An isoleucine on a β-strand sat at the centre of this site on uL24, a protein of the bacterial large ribosomal subunit. It offered a nanobody both backbone to pair with and a greasy side chain to lean on.

Target: MNKIKVKDEVILIAGKDKGSIGTVTKITNNKVVVEGLNIAKKHVKPNPNAGVTGGIIDTEMPVAISNVAIYNAKTKKADRVGMRSDKEGNKERFFKSNGDSIV

Starting nanobody: QVQLQESGGGLVQAGGSLRLSCTASGRLDGIAVMGWFRQAPGKDREFVAAINLRNGKTDNAGSVKGRFTISRDNAKNTVYLQMNSLKPEDTAVYYCAASPSTRLSDEEYYDYWGQGTQVTVSS

Folding the sequences together gives this model.
Amino acid sequence: MNKIKVKDEVILIAGKDKGSIGTVTKITNNKVVVEGLNIAKKHVKPNPNAGVTGGIIDTEMPVAISNVAIYNAKTKKADRVGMRSDKEGNKERFFKSNGDSIV
Amino acid sequence: QVQLQESGGGLVQAGGSLRLSCTASGRLDGIAVMGWFRQAPGKDREFVAAINLRNGKTDNAGSVKGRFTISRDNAKNTVYLQMNSLKPEDTAVYYCAASPSTRLSDEEYYDYWGQGTQVTVSS
């Protein structure tokens, strides 16, 4: 079961943006893309048929999932994901530090 | 650990322009956003504008949209607020703020605050 999911709020724990907080927009191949973080300049060729203007564009680059942690906005700290069953038997994620559900 | 120093406030006539600067110093690791809030006498502090320091994305409050422009100079750890077409209603103390979060307008995510600079717009 994947513990970090799209739309989770995460904090970067390593790399150039260590300590910054953002929302996960994509997860692939043990990497995550976080909105507004890990920005690199990329030379993109114009493609009018696909609506791509081209030029040097700021691009959100993937970060290894081991370099992010779930962010608990109530405690304002990195946290860990726990798994539990709700009263209906469905699995749910929770913040290990305070037991709040991760939606 | 982050210090913010505002400058550029003052007295200006209605219709005029003013440019605020805010320079950050200290431990800037993890700071993703800088922005401006303001507080007029007798009112709650309100969001004005903010910029993501990584990609330059900005947001402005509706009340200042089209008149105020936020920009950055990352080499100087400085953001600027260009205020055009100033109105008496813009009179307030303007606070620079910094956030580790890429959320631009949420005051709760701003951990560091300057002491503020007075802007007064006379009619």

All structures and binding changes here were computed, not observed. Numbering runs sequentially along each chain.

That isoleucine, target Ile21, made backbone hydrogen bonds with Pro100 and Thr102 in the binder's CDR3 loop. Around it, binder Arg54, Arg103 and Asp111 formed salt bridges with target Asp17, Glu9 and Lys76, respectively.

## Mutant 1: Greasier side chains

Adding N52L, P100V, R103Y and Y109F to the starting binder was predicted to make binding far weaker. No reliable pose emerged. Leucine could not replicate Asn52's hydrogen bond to target Gly36, nor tyrosine Arg103's salt bridge, so lost polar contacts were a plausible cause.

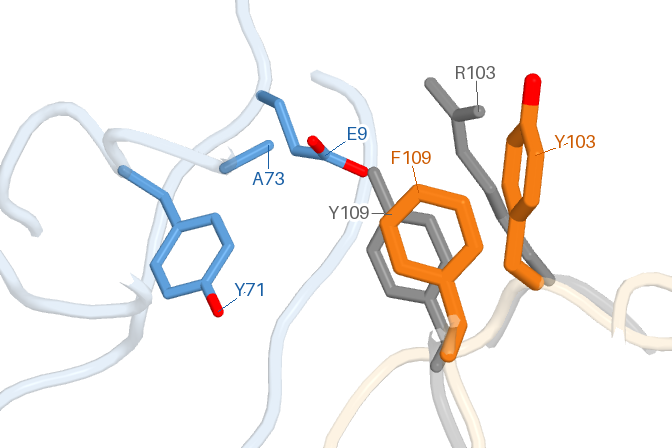
Y109F and R103Y laid onto the earlier pose near target Glu9, Tyr71 and Ala73, with old side chains gray, new ones orange and target residues blue. In every panel, a dashed line is a polar contact in that particular model; only those that persist from model to model count as bonds in the text.

## Mutant 2: Positions 31, 109 and 111

Following I31T, Y109Q and D111V, the modelled complex was more stable, and this became the running best. The contacts did not explain why. Binder residue 31 still grazed target Ser20, while Gln109 gave up packing on target Glu9 and Val111 lost the bridge to Lys76.

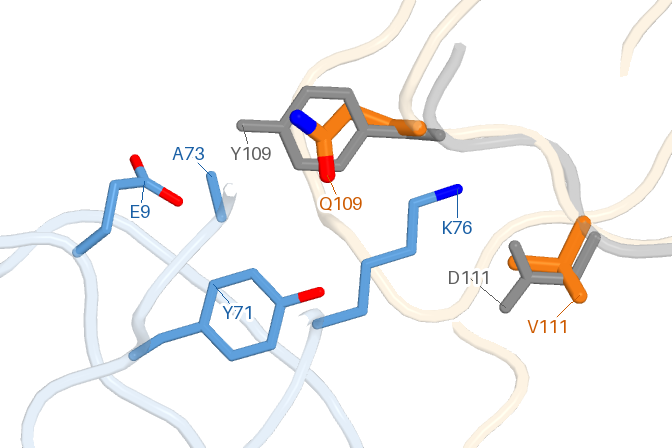
Y109Q and D111V near target Glu9 and Lys76.

## Mutant 3: The margins

At a glance, D29S, T31Y and E108Q seemed to hurt predicted binding badly. The old residues had only brushed target Lys18, Ser20 and Lys76, and the mutant could not be placed confidently. Removing acids near lysines, or adding a bulky ring, may have mattered.

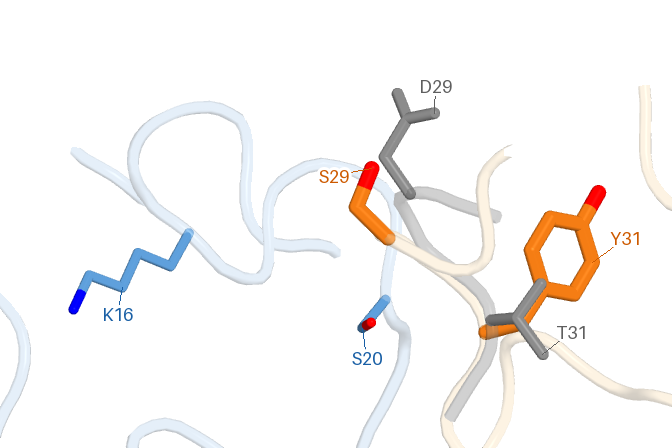
D29S and T31Y near target Lys16 and Ser20.

## Mutant 4: Proline and arginine

For the D29P and S101R variant, computed affinity declined sharply. Binder Ser101 had nestled against target Ile21. Arginine may have been too large there, or proline may have distorted CDR1, but the pose was too uncertain to tell.

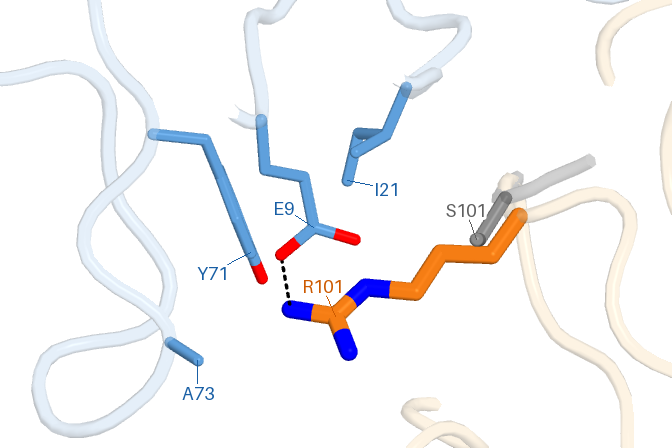
S101R near target Glu9, Ile21 and Tyr71.

## Mutant 5: Arginines in CDR3

The binder was altered by P100R and Q109R. Its predicted grip tightened, and both changes joined the running best. Arg100 kept proline's backbone bond and packing with target Ile21. Arg109 formed a salt bridge with target Glu9 where glutamine had made no lasting contact, a likely contribution, though neither change was tested alone.

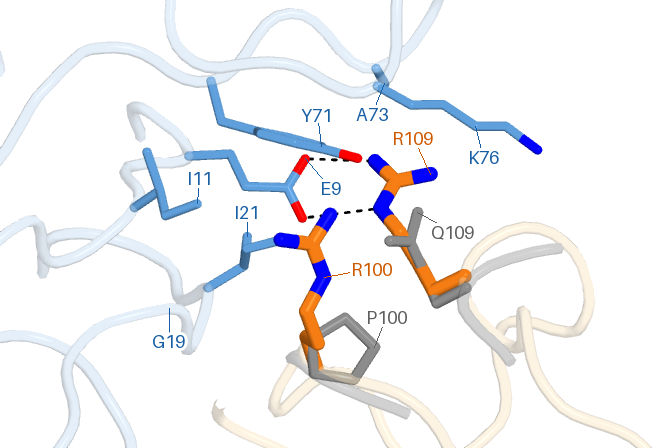
P100R and Q109R near target Glu9, Ile21 and Tyr71.

## Mutant 6: Across the loops

Adding A32N, N55K, S101I and R103N was expected to weaken binding greatly. Binder Ala32 had skimmed target Ser20 and Leu37, while Asn55 and Ser101 had rested on target Ile39 and Ile21. All three grew, suggesting crowding, though no dependable pose confirmed it.

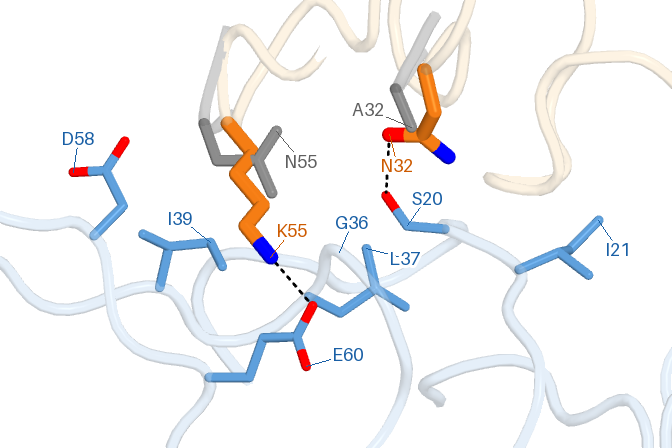
N55K and A32N near target Ser20, Leu37 and Ile39.

## Mutant 7: Small CDR1 changes

Following D29E and A32G, the modelled complex was far less stable. Binder residue 29 shifted its faint contact from target Gly19 to Lys18, and Gly32 lost touch with target Ser20 and Leu37, although binder Arg54 gained packing on Leu37. Glycine may have made the loop too flexible.

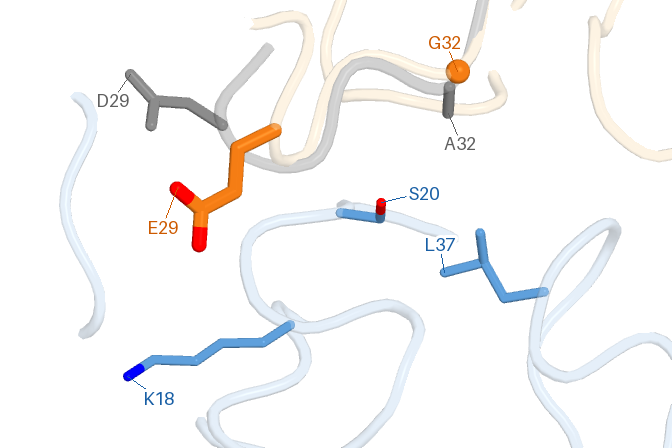
D29E and A32G near target Lys18, Ser20 and Leu37.

## Mutant 8: Positions 55 and 109

On a quick pass, N55I and R109K seemed to damage predicted binding severely, leaving no trustworthy pose. Branched isoleucine may have fitted poorly where Asn55 met target Ile39. Lysine kept Arg109's charge but perhaps lacked its reach toward target Glu9.

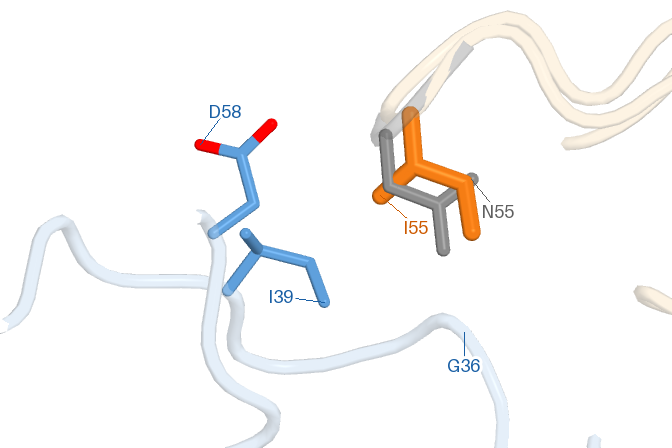
N55I near target Gly36, Ile39 and Asp58.

## Mutant 9: A shift in charge

For the A32P, R54I and R100E variant, predicted affinity fell steeply. Pro32 packed against target Ser20 and Leu37, and Ile54 against target Ile39. However, the binder lost its salt bridge to Asp17, its hydrogen bonds to Ser20 and residue 100's packing on Ile21. The new greasy contacts apparently could not compensate.

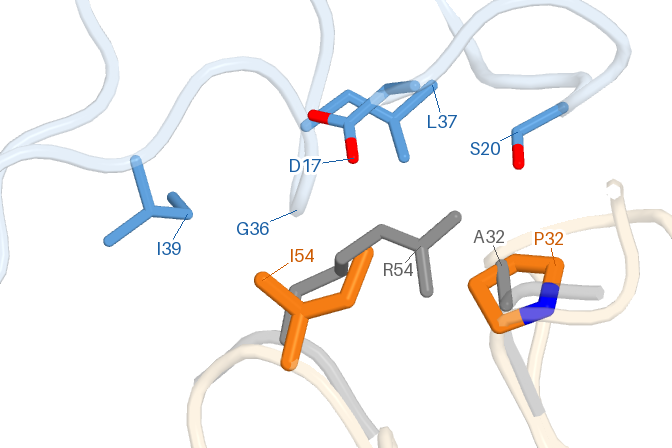
R54I and A32P near target Asp17, Ser20 and Ile39.

## Mutant 10: Reworking CDR3

The binder received R100Q, S101Y, T102K and R109H. Its modelled grip loosened greatly, and its placement became uncertain. Thr102 had bonded to the backbone of target Glu35 while fitting against Gly36 and Leu37, a niche probably too snug for lysine. Mostly neutral histidine was also an unlikely substitute in Arg109's salt bridge.

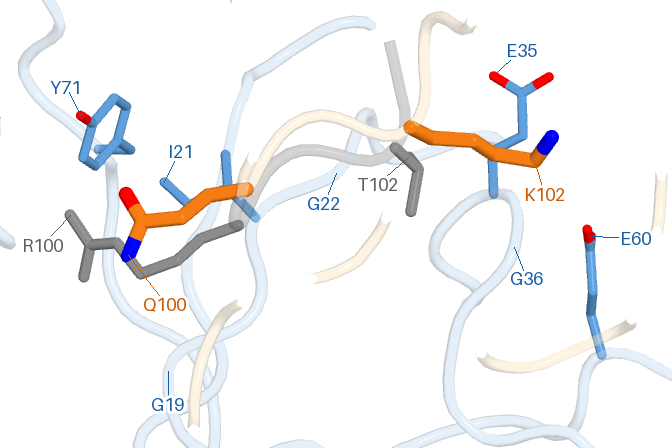
T102K and R100Q near target Ile21, Glu35 and Gly36.

## Mutant 11: Swaps in every loop

Adding D29E, V33A, R54K and V111D was predicted to tighten binding, and all four entered the running best. Asp111 restored the salt bridge to target Lys76. Lys54 kept the bridge to target Asp17, trading a hydrogen bond to Ser20 for packing on Leu37. Glu29 only grazed the target, and Ala33 made no steady contact.

Elsewhere, binder Arg100 gained hydrogen bonds to target Tyr71 and the Lys76 backbone, and binder Arg103 gained one to target Thr23. This richer network plausibly helped. With D29E tolerated here, A32G became the likelier culprit in mutant 7.

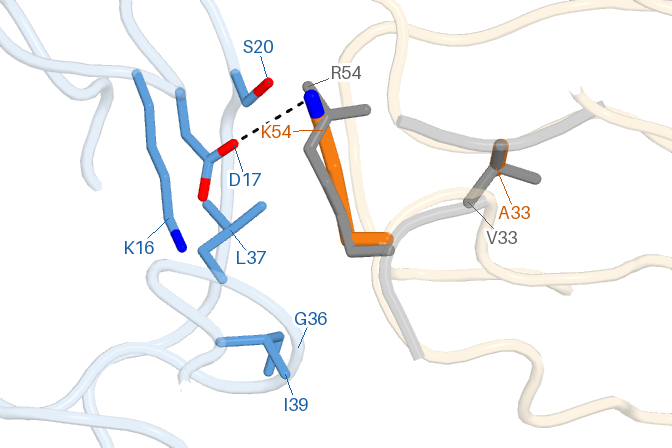
R54K and V33A near target Asp17, Ser20 and Leu37.

## Mutant 12: Revisiting position 54

Following T31L, K54R and L104G, the computed complex was much less stable. Arg54 regained target Ser20 but released Leu37, and binder Arg103 stopped packing on target Glu9. Leu31 remained marginal. Arg54 had served in earlier running bests, so Gly104, despite making no steady contact, may have contributed by loosening CDR3.

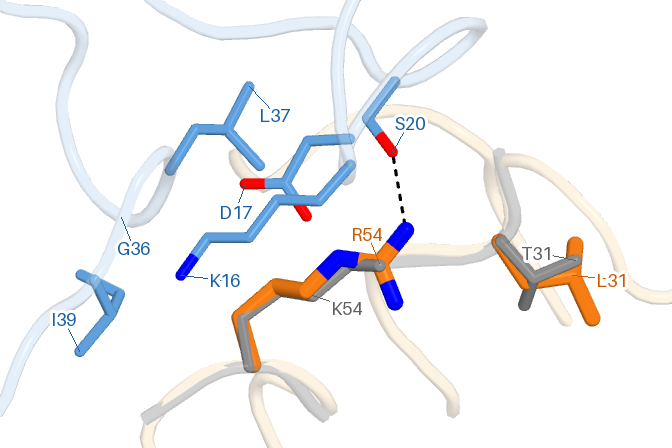
K54R and T31L near target Asp17, Ser20 and Leu37.

## Mutant 13: Arginines in CDR1

At first look, E29R, G30R and R103Q seemed to hurt predicted binding. Arg30 kept the backbone bond to target Ser20 and added packing on Gly19. At target Glu9, hydrogen bonds from binder Gln103 and Ser101 replaced Arg103's salt bridge, probably a poor trade. Arg29 also put positive charge near target Lys18.

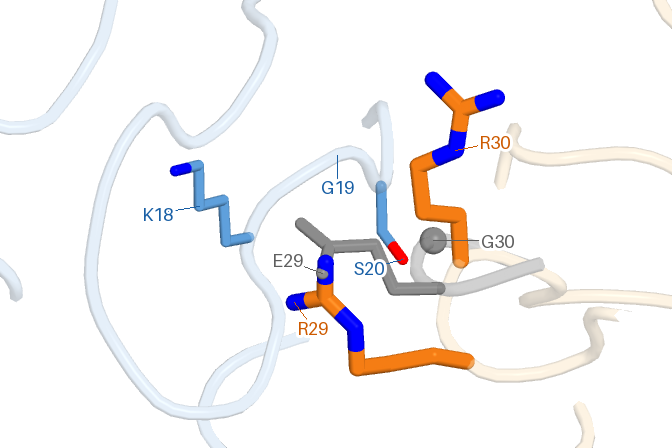
G30R and E29R near target Lys18, Gly19 and Ser20.

## Mutant 14: Along the strand

For the R100P, T102I and S105T variant, modelled affinity dropped a long way. Backbone pairing with target Ile21 survived, but Pro100 lost the bonds to target Tyr71 and Lys76. Ile102, lacking a hydroxyl, lost the bond to target Glu35 and the packing on Gly36 and Leu37. Binder Asn52 also let go of Gly36. Backbone pairing alone was apparently insufficient.

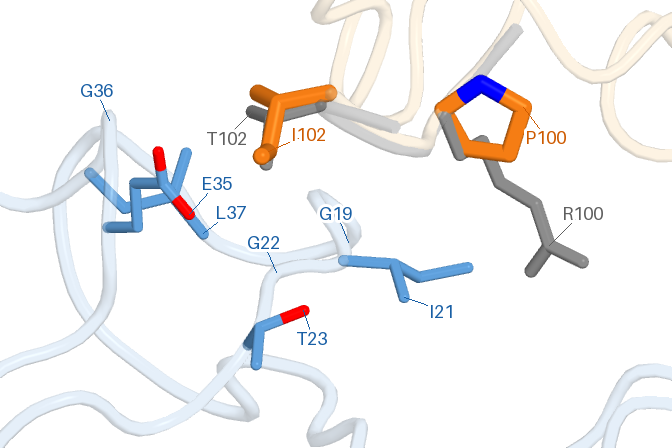
T102I and R100P near target Ile21, Glu35 and Gly36.

## Mutant 15: Positions 29, 32 and 111

The binder was altered by E29S, A32L and D111K. Its predicted grip became far looser, with no convincing pose. Lys111 replaced target Lys76's acidic partner with a like charge, and leucine may have overfilled Ala32's space beside target Ser20 and Leu37.

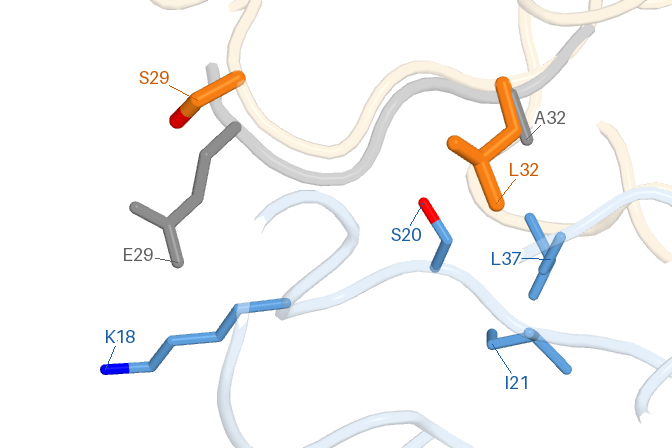
A32L and E29S laid onto the earlier pose near target Lys18, Ser20 and Leu37.

## Mutant 16: Glycine and aspartate

Adding N55G and T102D was expected to make binding much weaker. Gly55 lost the packing on target Ile39. Asp102 bonded to target Thr23 instead of Ile21 and Glu35, and its charge lay near target Glu9 and Glu35, where repulsion was likely.

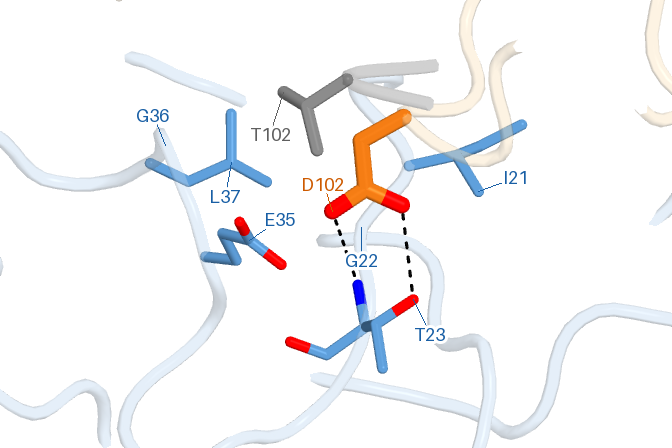
T102D near target Ile21, Thr23 and Glu35.

## Mutant 17: Uncharged replacements

Following T31L, N52F, R100V and D111N, the modelled complex was far less stable. Phe52 swapped a hydrogen bond for packing on target Glu35 and Gly36. Val100 held target Ile21 but lost Tyr71 and Lys76, and Asn111 gave up its salt bridge. Packing again seemed a poor replacement for polar contacts.

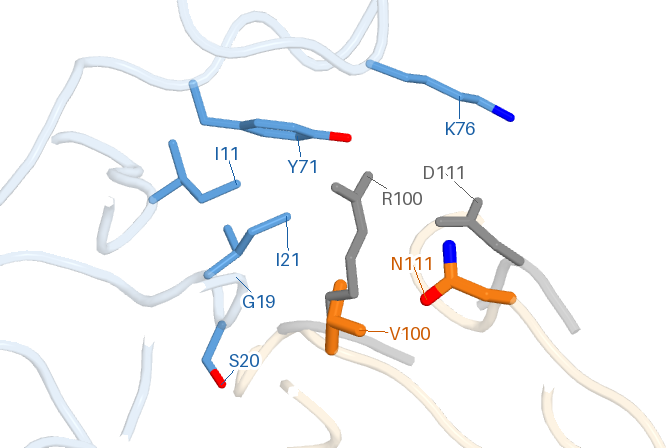
R100V and D111N near target Ile21, Tyr71 and Lys76.

## What the target wanted

Mutant 11 was the overall best, predicted to bind far better than the start. It carried D29E, I31T, V33A, R54K, P100R and Y109R, with Asp111 restored.

Final nanobody: QVQLQESGGGLVQAGGSLRLSCTASGRLEGTAAMGWFRQAPGKDREFVAAINLKNGKTDNAGSVKGRFTISRDNAKNTVYLQMNSLKPEDTAVYYCAASRSTRLSDEERYDYWGQGTQVTVSS

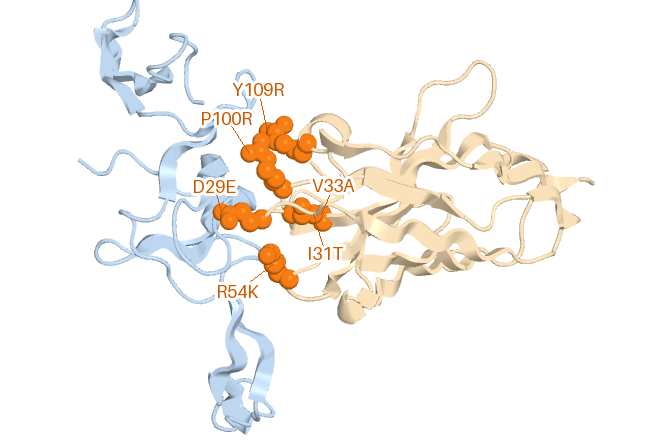
The final complex, with the target pale blue, the binder pale orange and side chains that differ from the start as orange spheres.

The predictions favored a CDR3 paired with the backbone of target Ile21, with a long hydrogen-bonding Arg100, a small Ser101 and a compact, hydroxyl-bearing Thr102. Around that core they favored complementary charges: binder Arg103 and Arg109 for target Glu9, Lys54 for target Asp17, and Asp111 for target Lys76, although mutant 2 improved without that last bridge. Binder Gly30 and Asn52 added hydrogen bonds to target Ser20 and Gly36, and Asn55 rested on target Ile39.

Because changes always came in groups, rules for single positions remained inferences. Still, the predictions argued against replacing binder Ala32, Asn55 or Thr102, enlarging Ser101, putting like charges together, and trading hydrogen bonds for hydrophobic bulk.